# A nanobody against proteasome assembly chaperone 4

The binder covers a face of β-strands and bordering loops on proteasome assembly chaperone 4 from Polyneoptera. Aliphatic and aromatic side chains share this surface with polar ones.

Target: MDISATPCKGPNSGMEQFSSLSLSDGPASIEYTQPSIKIHSFSTEVGETRVQFQVLKMNNSIFLWIGSRTEPTFDDLSVAVNSKYDNLPVSSRLFGNTSDLTSSNLSMRLVKRLGKPVYVSLNVPADRLFLNAIELRLQQETKAHPEKFGC

Starting nanobody: QVQLQESGGGLVQAGGSLRVSCAASGRISSRWVMAWFRQAPGKEREFLAAMFPGGITDYGDSVRGRFTISRDYAKNSVDLQLDGLRPEDTAVYYCAALDLSEPYPSGEENFYWGQGTQVTVSS

The predicted pose of the binder on its target:
């Protein structure tokens, strides 16, 4: 399963919409709105393990934490961006096991799909079973709720 | 739990600078996102800046290049340096915190919020 094969933004996908403003703009009152950091949570089962995903949508980037809900850790972080020269992803390890490129590779695949910088923290075993399930679930979620990923 | 208290607000002239601080009671770990927002009268609450684990920062488009977020783990605080202030920066400035290590059963955003500090930029 290759999440990078299907970019979430096609031609003309960025049309601005303002049709709902009149519905929520009640006269004379100040309304609290959602913060611009939007958080989306979901999970998938891999064997007996529930793998949790936390997606933080920032103005110009996406931060993805993947881990165990029952023993959450933050031991790994990579970032990827598109290169200005050829629009291909490049990545950097920010911390964690430098011999493990899994989160770097995932972040590059997600940049290709999402078109913006992606930070990935991967805190579950990096074997093929977990990675296949993770990528499948991300593909499903980005298709079902593209707005949660900045698309 | 965590309680957040902003300070450092006040009156400043256009073009000036101000530093607002957010002190936290309780322990802020390397897993917390610390953020600043503001809300002016008649406006929606606006994201300004966030400090993510690993020292990663993000800024709202309206303040990029003018505001700088920094974190002091020893003081359990996060500061926002406000430079090049304009009258439209007048607002209540709020600190917020999010613990990435906690599960989110409902999938809803779960920030802890401070009470805010007023920043007023004159002329």
């Amino acid at each position: 399963m290759d999440i990078s094969a299907t970019p979430c933004k096609g031609p003309n996908s960025g049309m601005e919409q303002f049709s709902s403003l009149s519905l929520s703009d009640g006269p004379a009152s100040i309304e609290y709105t959602q913060p611009s950091i939007k958080i989306h949570s979901f999970s998938t089962e891999v064997g007996e393990t529930r793998v949790q995903f936390q997606v933080l949508k920032m103005n110009n980037s996406i931060f993805l934490w993947i881990g165990s809900r029952t023993e959450p850790t933050f031991d790994d972080l990579s970032v990827a961006v598109n290169s200005k020269y050829d629009n291909l992803p490049v990545s950097s390890r920010l911390f964690g096991n430098t011999s493990d490129l899994t989160s770097s590779n995932l972040s590059m695949r997600l940049v290709k799909r999402l078109g913006k910088p992606v930070y990935v923290s991967l805190n579950v075993p990096a074997d093929r079973l977990f990675l296949n399930a993770i990528e499948l679930r991300l593909q499903q979620e980005t298709k079902a709720h593209p707005e949660k990923f900045g698309c | 739990q965590v309680q957040l208290q902003e300070s450092g607000g006040g009156l400043v002239q256009a073009g000036g600078s101000l530093r607002v601080s957010c002190a936290a009671s309780g322990r802020i770990s390397s897993r917390w996102v610390m953020a600043w927002f503001r809300q002016a009268p008649g406006k929606e609450r606006e994201f300004l800046a966030a400090m993510f684990p690993g020292g990663i920062t993000d800024y709202g488009d309206s303040v990029r290049g003018r505001f700088t977020i920094s974190r002091d783990y020893a003081k359990n605080s996060v500061d926002l340096q406000l430079d090049g202030l304009r009258p439209e920066d007048t607002a209540v400035y709020y600190c917020a915190a999010l613990d990435l290590s906690e599960p989110y059963p409902s999938g809803e955003e779960n920030f802890y919020w401070g009470q805010g500090t007023q920043v007023t930029v004159s002329s």

Numbering runs sequentially along each chain, not by an antibody scheme. Structures and outcomes alike are computed: a model's score for the interface judges each design, with no assay involved. Each design is compared with the reference, the best so far.

## CDR3 and CDR2 at the strands and loops

Ser106Asp changes a CDR3 residue that has no steady contact with the target. The swap is expected to help greatly, and this design becomes the reference. Asp106 makes no steady contact either, though binder Asp61 gains a hydrogen bond to target Asn59 and binder Leu100 meets target Trp65. The contacts offer no direct explanation for so large a gain.

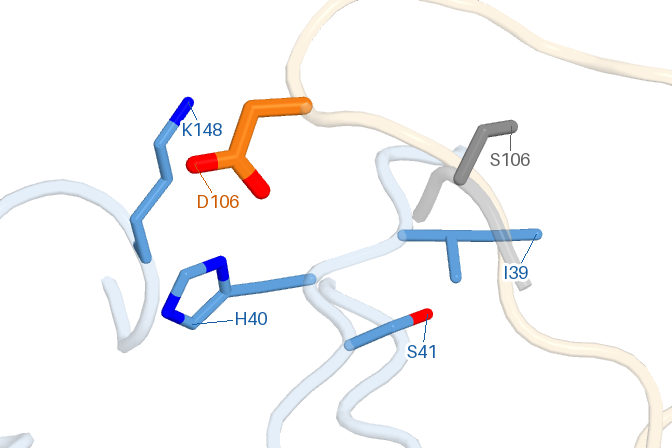
Ser106Asp near target His40, Ser41 and Lys148, with the old binder laid onto the new pose, the old side chain gray, the new one orange and target residues blue. Dashes in these pictures mark polar contacts in a single prediction; the text goes by what most predictions agree on, which may be fewer bonds.

Asp58Glu lengthens a CDR2 side chain that rests against target Met58 and Asn59 and hydrogen-bonds to the Asn59 backbone. The design is inferior by the score. Glu58 keeps Met58 but bonds to target Ser61 instead, and binder Tyr59 also loses its bond to Asn59. In this background, the extra carbon may loosen the hold on that loop.

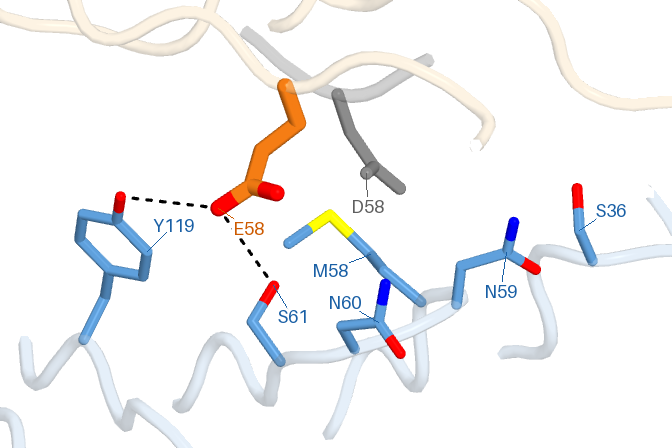
Asp58Glu beside target Met58, Asn59 and Ser61.

Ile56Asn, Leu98Phe and Pro103Leu come together. In CDR2, Ile56 lies against target Leu77 and Tyr119; in CDR3, Leu98 grazes target Ile39 and Leu56, and Pro103 meets target Arg69. By the model, this design is far less likely to bind. The pose shifts, with Phe98 on target Leu56 and Leu103 against target Gln52, Trp65, Arg69 and Pro72, while Asn56 makes only glancing contacts. Lost hydrophobic packing at 56 could contribute, but no swap is isolated.

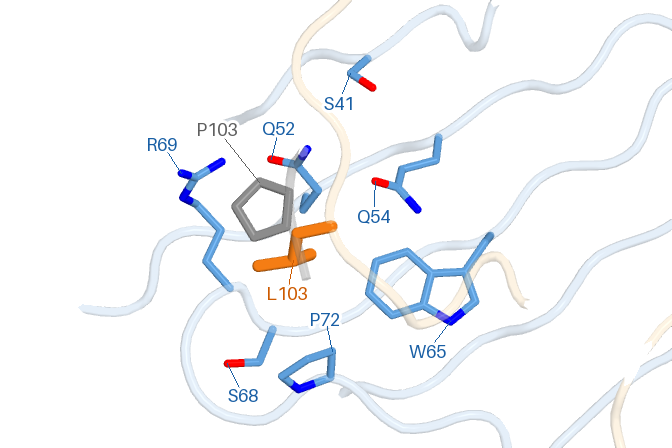
Pro103Leu among target Gln52, Trp65, Arg69 and Pro72.

## The CDR3 backbone near target Ser41

Tyr104Pro replaces a residue that leans on target Ile39 and hydrogen-bonds through its backbone to target Ser41. This is expected to hurt badly. Pro104 still touches Ser41, but the bond and the Ile39 contact are gone. Proline has no backbone NH and restricts the loop's shape, either of which could account for the loss.

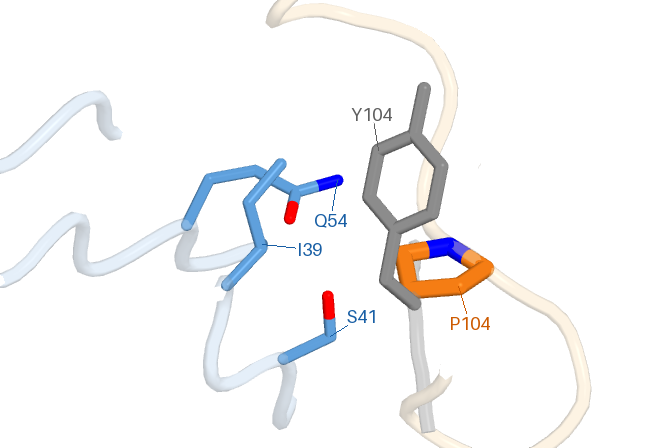
Tyr104Pro near target Ile39, Ser41 and Gln54.

Tyr104Arg replaces the same tyrosine, with its Ile39 contact and Ser41 bond. The result is superior by the score and becomes the reference. Arg104 keeps both interactions and adds backbone hydrogen bonds to target Gln52 and Gln54, while binder Arg31 in CDR1 gains a bond to the backbone of target Phe74. With no salt bridge from Arg104, the benefit probably lies in how the loop sits.

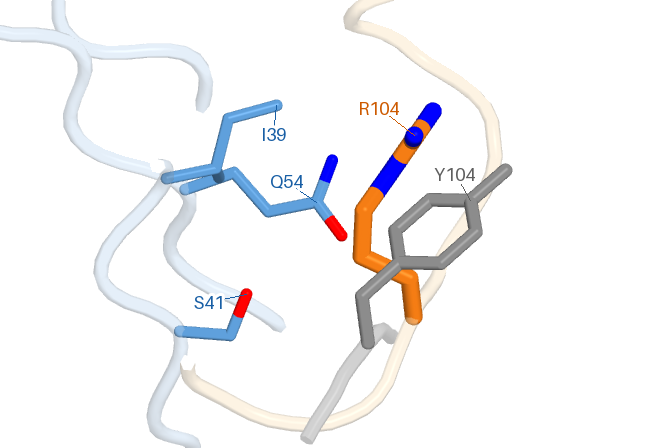
Tyr104Arg near target Ile39, Ser41 and Gln54.

## The patch around target Trp65 and Phe74

Met34Arg, Asp58Glu and Ser101Leu are combined. Met34 in CDR1 has no steady target contact, Asp58 holds target Met58 and Asn59, and Ser101 in CDR3 touches target Trp65 and Phe74. The model finds this design less likely to bind. In a shifted pose, Arg34 makes no steady contact, Glu58 again turns to target Ser61, and Leu101 meets target Trp65, Pro72 and Arg69. Binder Arg31 loses its Phe74 bond, though the cause cannot be assigned to one swap.

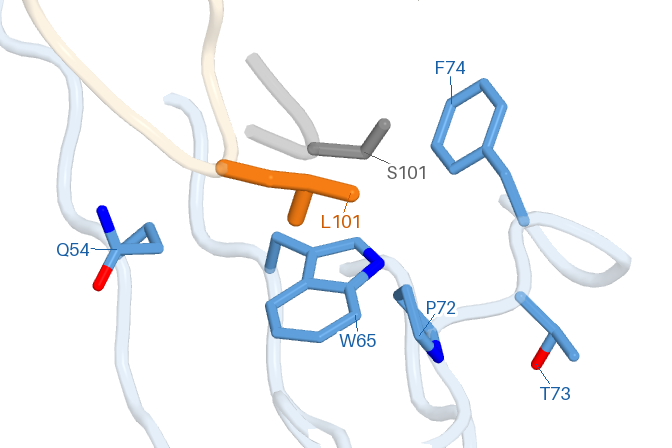
Ser101Leu near target Trp65, Pro72 and Phe74.

Ser101Leu is paired with Glu102Ile, replacing the serine against target Trp65 and Phe74 and a glutamate whose backbone bonds to target Gln54. The pair is expected to hurt. Ile102 keeps the bond, which needs no particular side chain. Leu101 trades Phe74 for target Pro72, and binder Arg31 lets go of Phe74 too, a possible source of the decline.

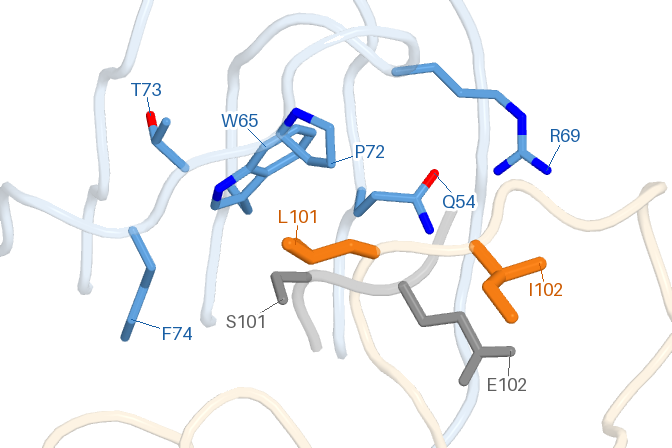
Ser101Leu and Glu102Ile near target Gln54, Trp65, Pro72 and Phe74.

Leu100Phe enlarges a CDR3 residue that sits on target Ile39, Leu56 and Phe63, with a backbone bond to target Gln54. By the score, the design is far inferior. The ring keeps those contacts and adds target Trp65 and Phe74, but the pose moves, breaking the bonds from binder Arg31 to Phe74 and binder Asp58 to target Asn59. With this loop sequence, fitting the ring seems to cost contacts elsewhere.

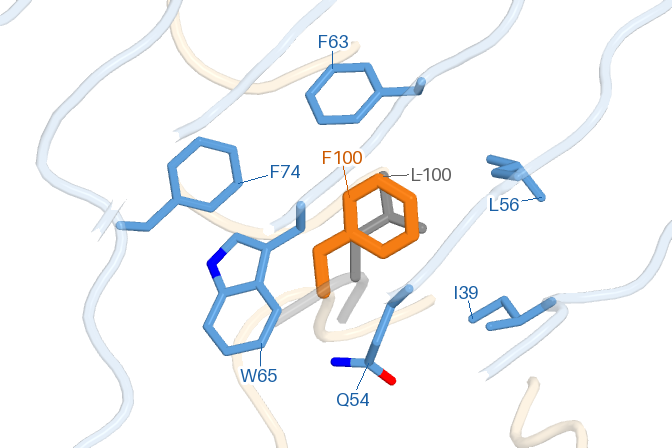
Leu100Phe among target Ile39, Leu56, Phe63, Trp65 and Phe74.

Gly54Asp, Ser101Leu and Phe111Leu span two loops. Gly54 in CDR2 brushes target Leu77 and Phe95, Ser101 touches target Trp65 and Phe74, and Phe111 in CDR3 rests on target Ile37. Binding is much less likely, by the model. The pose shifts: Asp54 meets Phe95, Leu101 lies along target Pro72, Thr73 and Phe74, and Leu111 keeps Ile37. A charge beside hydrophobic residues may be costly, though it is not tested alone.

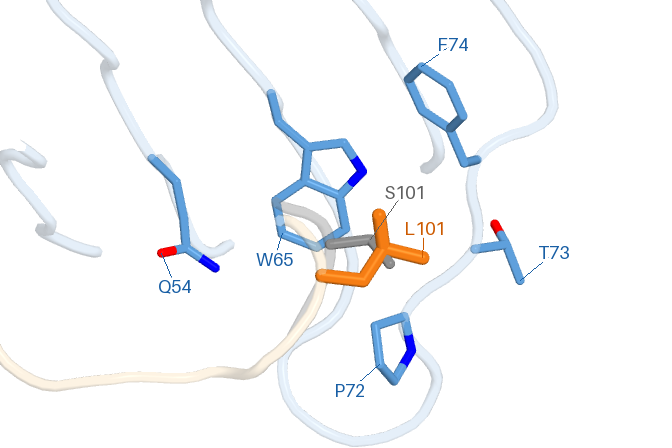
Ser101Leu beside target Pro72, Thr73 and Phe74.

Ser101Leu alone replaces the serine against target Trp65 and Phe74. The swap is expected to hurt. Leu101 reaches target Trp65, Pro72 and Thr73, but binder Arg31 loses Phe74 and binder Arg104 loses its bond to target Gln54. Here the added bulk appears to unsettle nearby contacts.

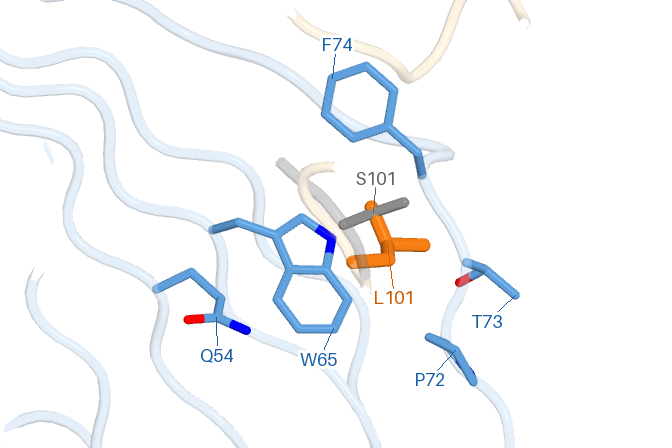
Ser101Leu near target Trp65, Pro72 and Thr73.

Leu100Phe and Ser101Leu now go in together, replacing the leucine on target Ile39, Leu56 and Phe63 and the serine on target Trp65 and Phe74. This design is more likely to bind, by the model, and is the new reference. Phe100 covers target Ile39, Gln54, Leu56, Phe63 and Trp65, while Leu101 spans Trp65 and target residues 72 to 74. Binder Arg31 now bonds to the backbone of target Pro72. Each swap alone lowers the score of the same reference, so the benefit depends on the pairing. The two side chains may fit the patch as a unit, with leucine taking Phe74 and the ring staying over the strands.

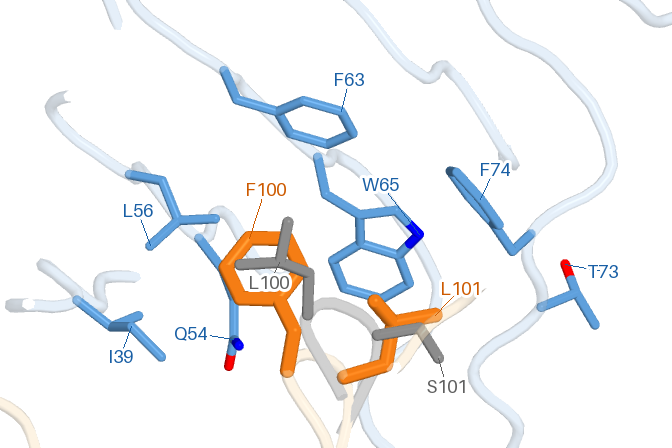
Leu100Phe and Ser101Leu against target Leu56, Phe63, Trp65 and Phe74.

## CDR3 and its neighbors across the strand face

Gly54Ala, Leu101Gly and Asp106Arg are made at once. Gly54 skims target Phe74 and Leu77, and Leu101 covers target Trp65 and residues 72 to 74. Asp106 by now hydrogen-bonds to target His40 and the Ser41 backbone. The design is far inferior by the score, and the model cannot place it with confidence. Removing the leucine's packing and reversing the charge at 106 are both plausible causes.

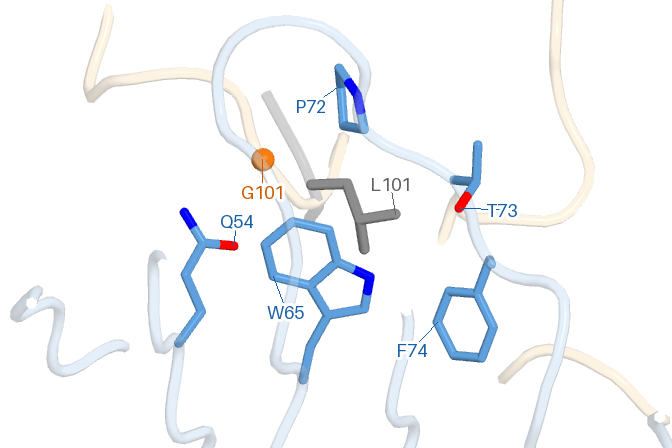
Leu101Gly near target Trp65, Pro72 and Phe74.

Gly107Leu adds a side chain to a CDR3 residue that only grazes target Ile39. It is expected to hurt considerably. Leu107 finds no steady contact, while binder Arg31 loses target Phe74 and binder Pro53 loses target Phe63. The effect looks indirect; perhaps the loop needs a backbone shape that glycine adopts easily.

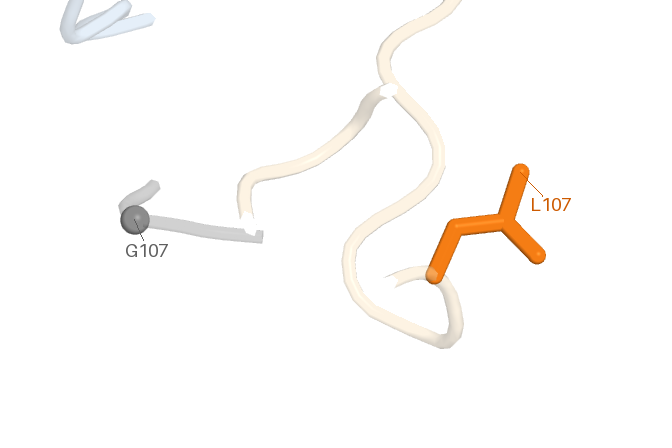
Gly107Leu with the old binder laid onto the new pose and no target residue close enough to draw.

Asp58Lys, Leu101Trp and Arg104Trp replace the aspartate bonded to target Asn59, the leucine on target Trp65 and residues 72 to 74, and an arginine now only lightly touching target Ile39, Ser41 and Gln54. By the model, the design is much less likely to bind. No reliable pose emerges, so the effects of the charge reversal and the two bulky rings cannot be separated.

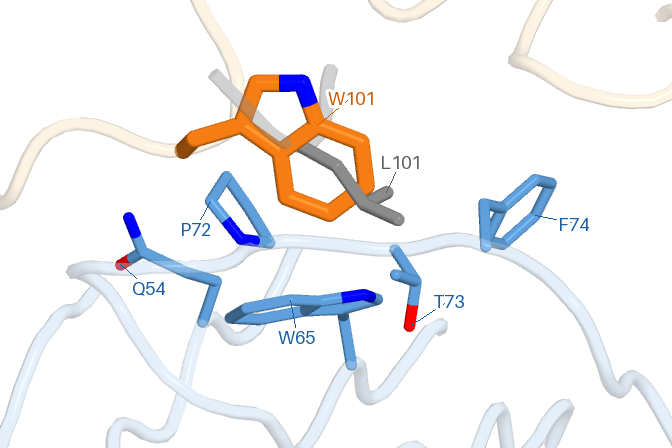
Leu101Trp near target Trp65, Pro72 and Phe74.

Phe100Met removes the ring covering target Ile39, Gln54, Leu56, Phe63 and Trp65. The score rates this design inferior. Met100 keeps the backbone bond to Gln54 and reaches target Phe74, but no longer packs against Ile39 or Gln54. Alongside Leu101, a flat ring probably fills this surface better than a flexible chain.

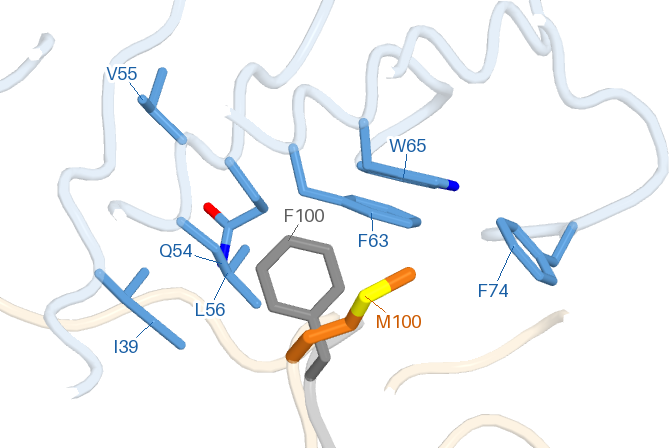
Phe100Met among target Ile39, Leu56, Phe63 and Trp65.

Val33Ile, Asp58Glu and Glu102Ile change all three CDRs. Val33 in CDR1 brushes target Ile37 and Leu56, Asp58 bonds to the target Asn59 backbone, and Glu102 now just reaches target Gln54. The combination is expected to help and becomes the reference. Ile33 sits firmly on Ile37 and Leu56, and the Ile102 backbone bonds to Gln54. Glu58 this time keeps the Asn59 bond while also touching target Met58. Fuller packing at 33 may contribute, but no swap can take sole credit.

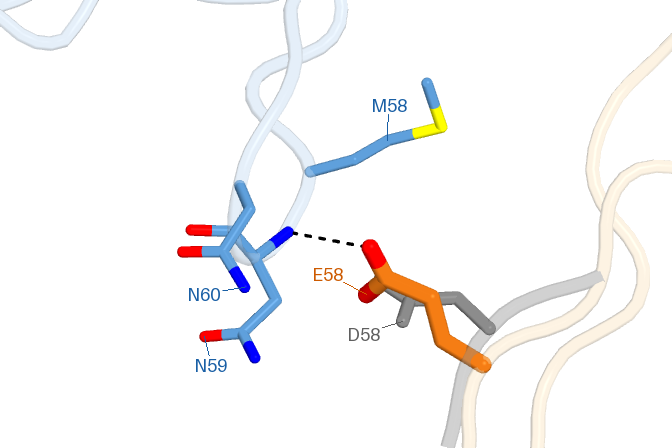
Asp58Glu beside target Met58, Asn59 and Asn60.

Leu101Asp puts a carboxylate where leucine lies on target Trp65 and Pro72. A large drop in the likelihood of binding follows, by the model, and the pose becomes uncertain. Burying a charge against these nonpolar rings is probably too costly.

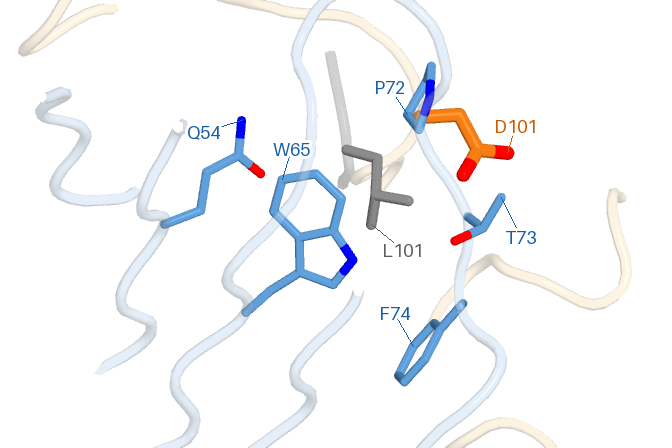
Leu101Asp near target Trp65, Pro72 and Phe74.

## What the target wants

The best design carries Val33Ile, Asp58Glu, Leu100Phe, Ser101Leu, Glu102Ile, Tyr104Arg and Ser106Asp. It is far superior to the start by the score, and its interface is confidently predicted.

Final nanobody: QVQLQESGGGLVQAGGSLRVSCAASGRISSRWIMAWFRQAPGKEREFLAAMFPGGITEYGDSVRGRFTISRDYAKNSVDLQLDGLRPEDTAVYYCAALDFLIPRPDGEENFYWGQGTQVTVSS

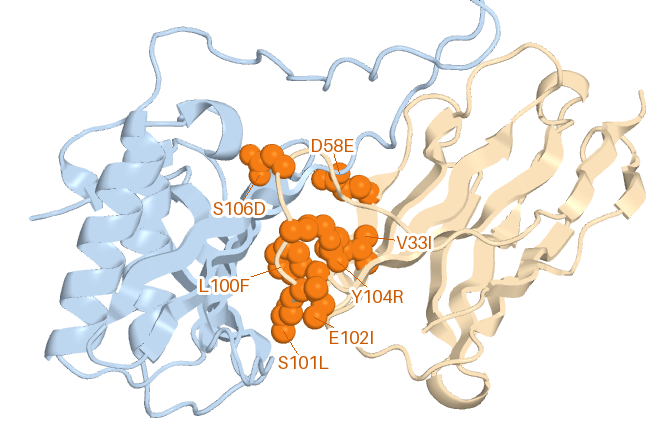
The final complex, with the target pale blue, the binder pale orange and side chains that differ from the start as orange spheres.

The predictions favor hydrophobic cover over the target's strands. Binder Phe100 lies on target Ile39, Leu56, Phe63 and Trp65, and is favored as a pair with Leu101 on target Trp65 and Pro72. Nonpolar binder residues Ile33, Phe52, Pro53, Ile56, Leu98 and Phe111 extend this cover across target Ile37, Met58, Phe74 and Tyr119.

Around that patch, the model favors hydrogen bonds. The backbones of binder residues 100 and 102 bond to target Gln54, and that of Arg104 to target Ser41. Binder Asp106 ends up bonded to target His40 and in a salt bridge with target Lys148. Binder Arg31 and Glu109 hold the backbones of target Pro72 and Ile39, and an acid at 58 appears to suit when it keeps its bond to target Asn59.

The predictions disfavor aspartate at binder position 101, proline at 104, leucine in place of Gly107 and methionine in place of Phe100. They also disfavor introducing either Phe100 or Leu101 without the other.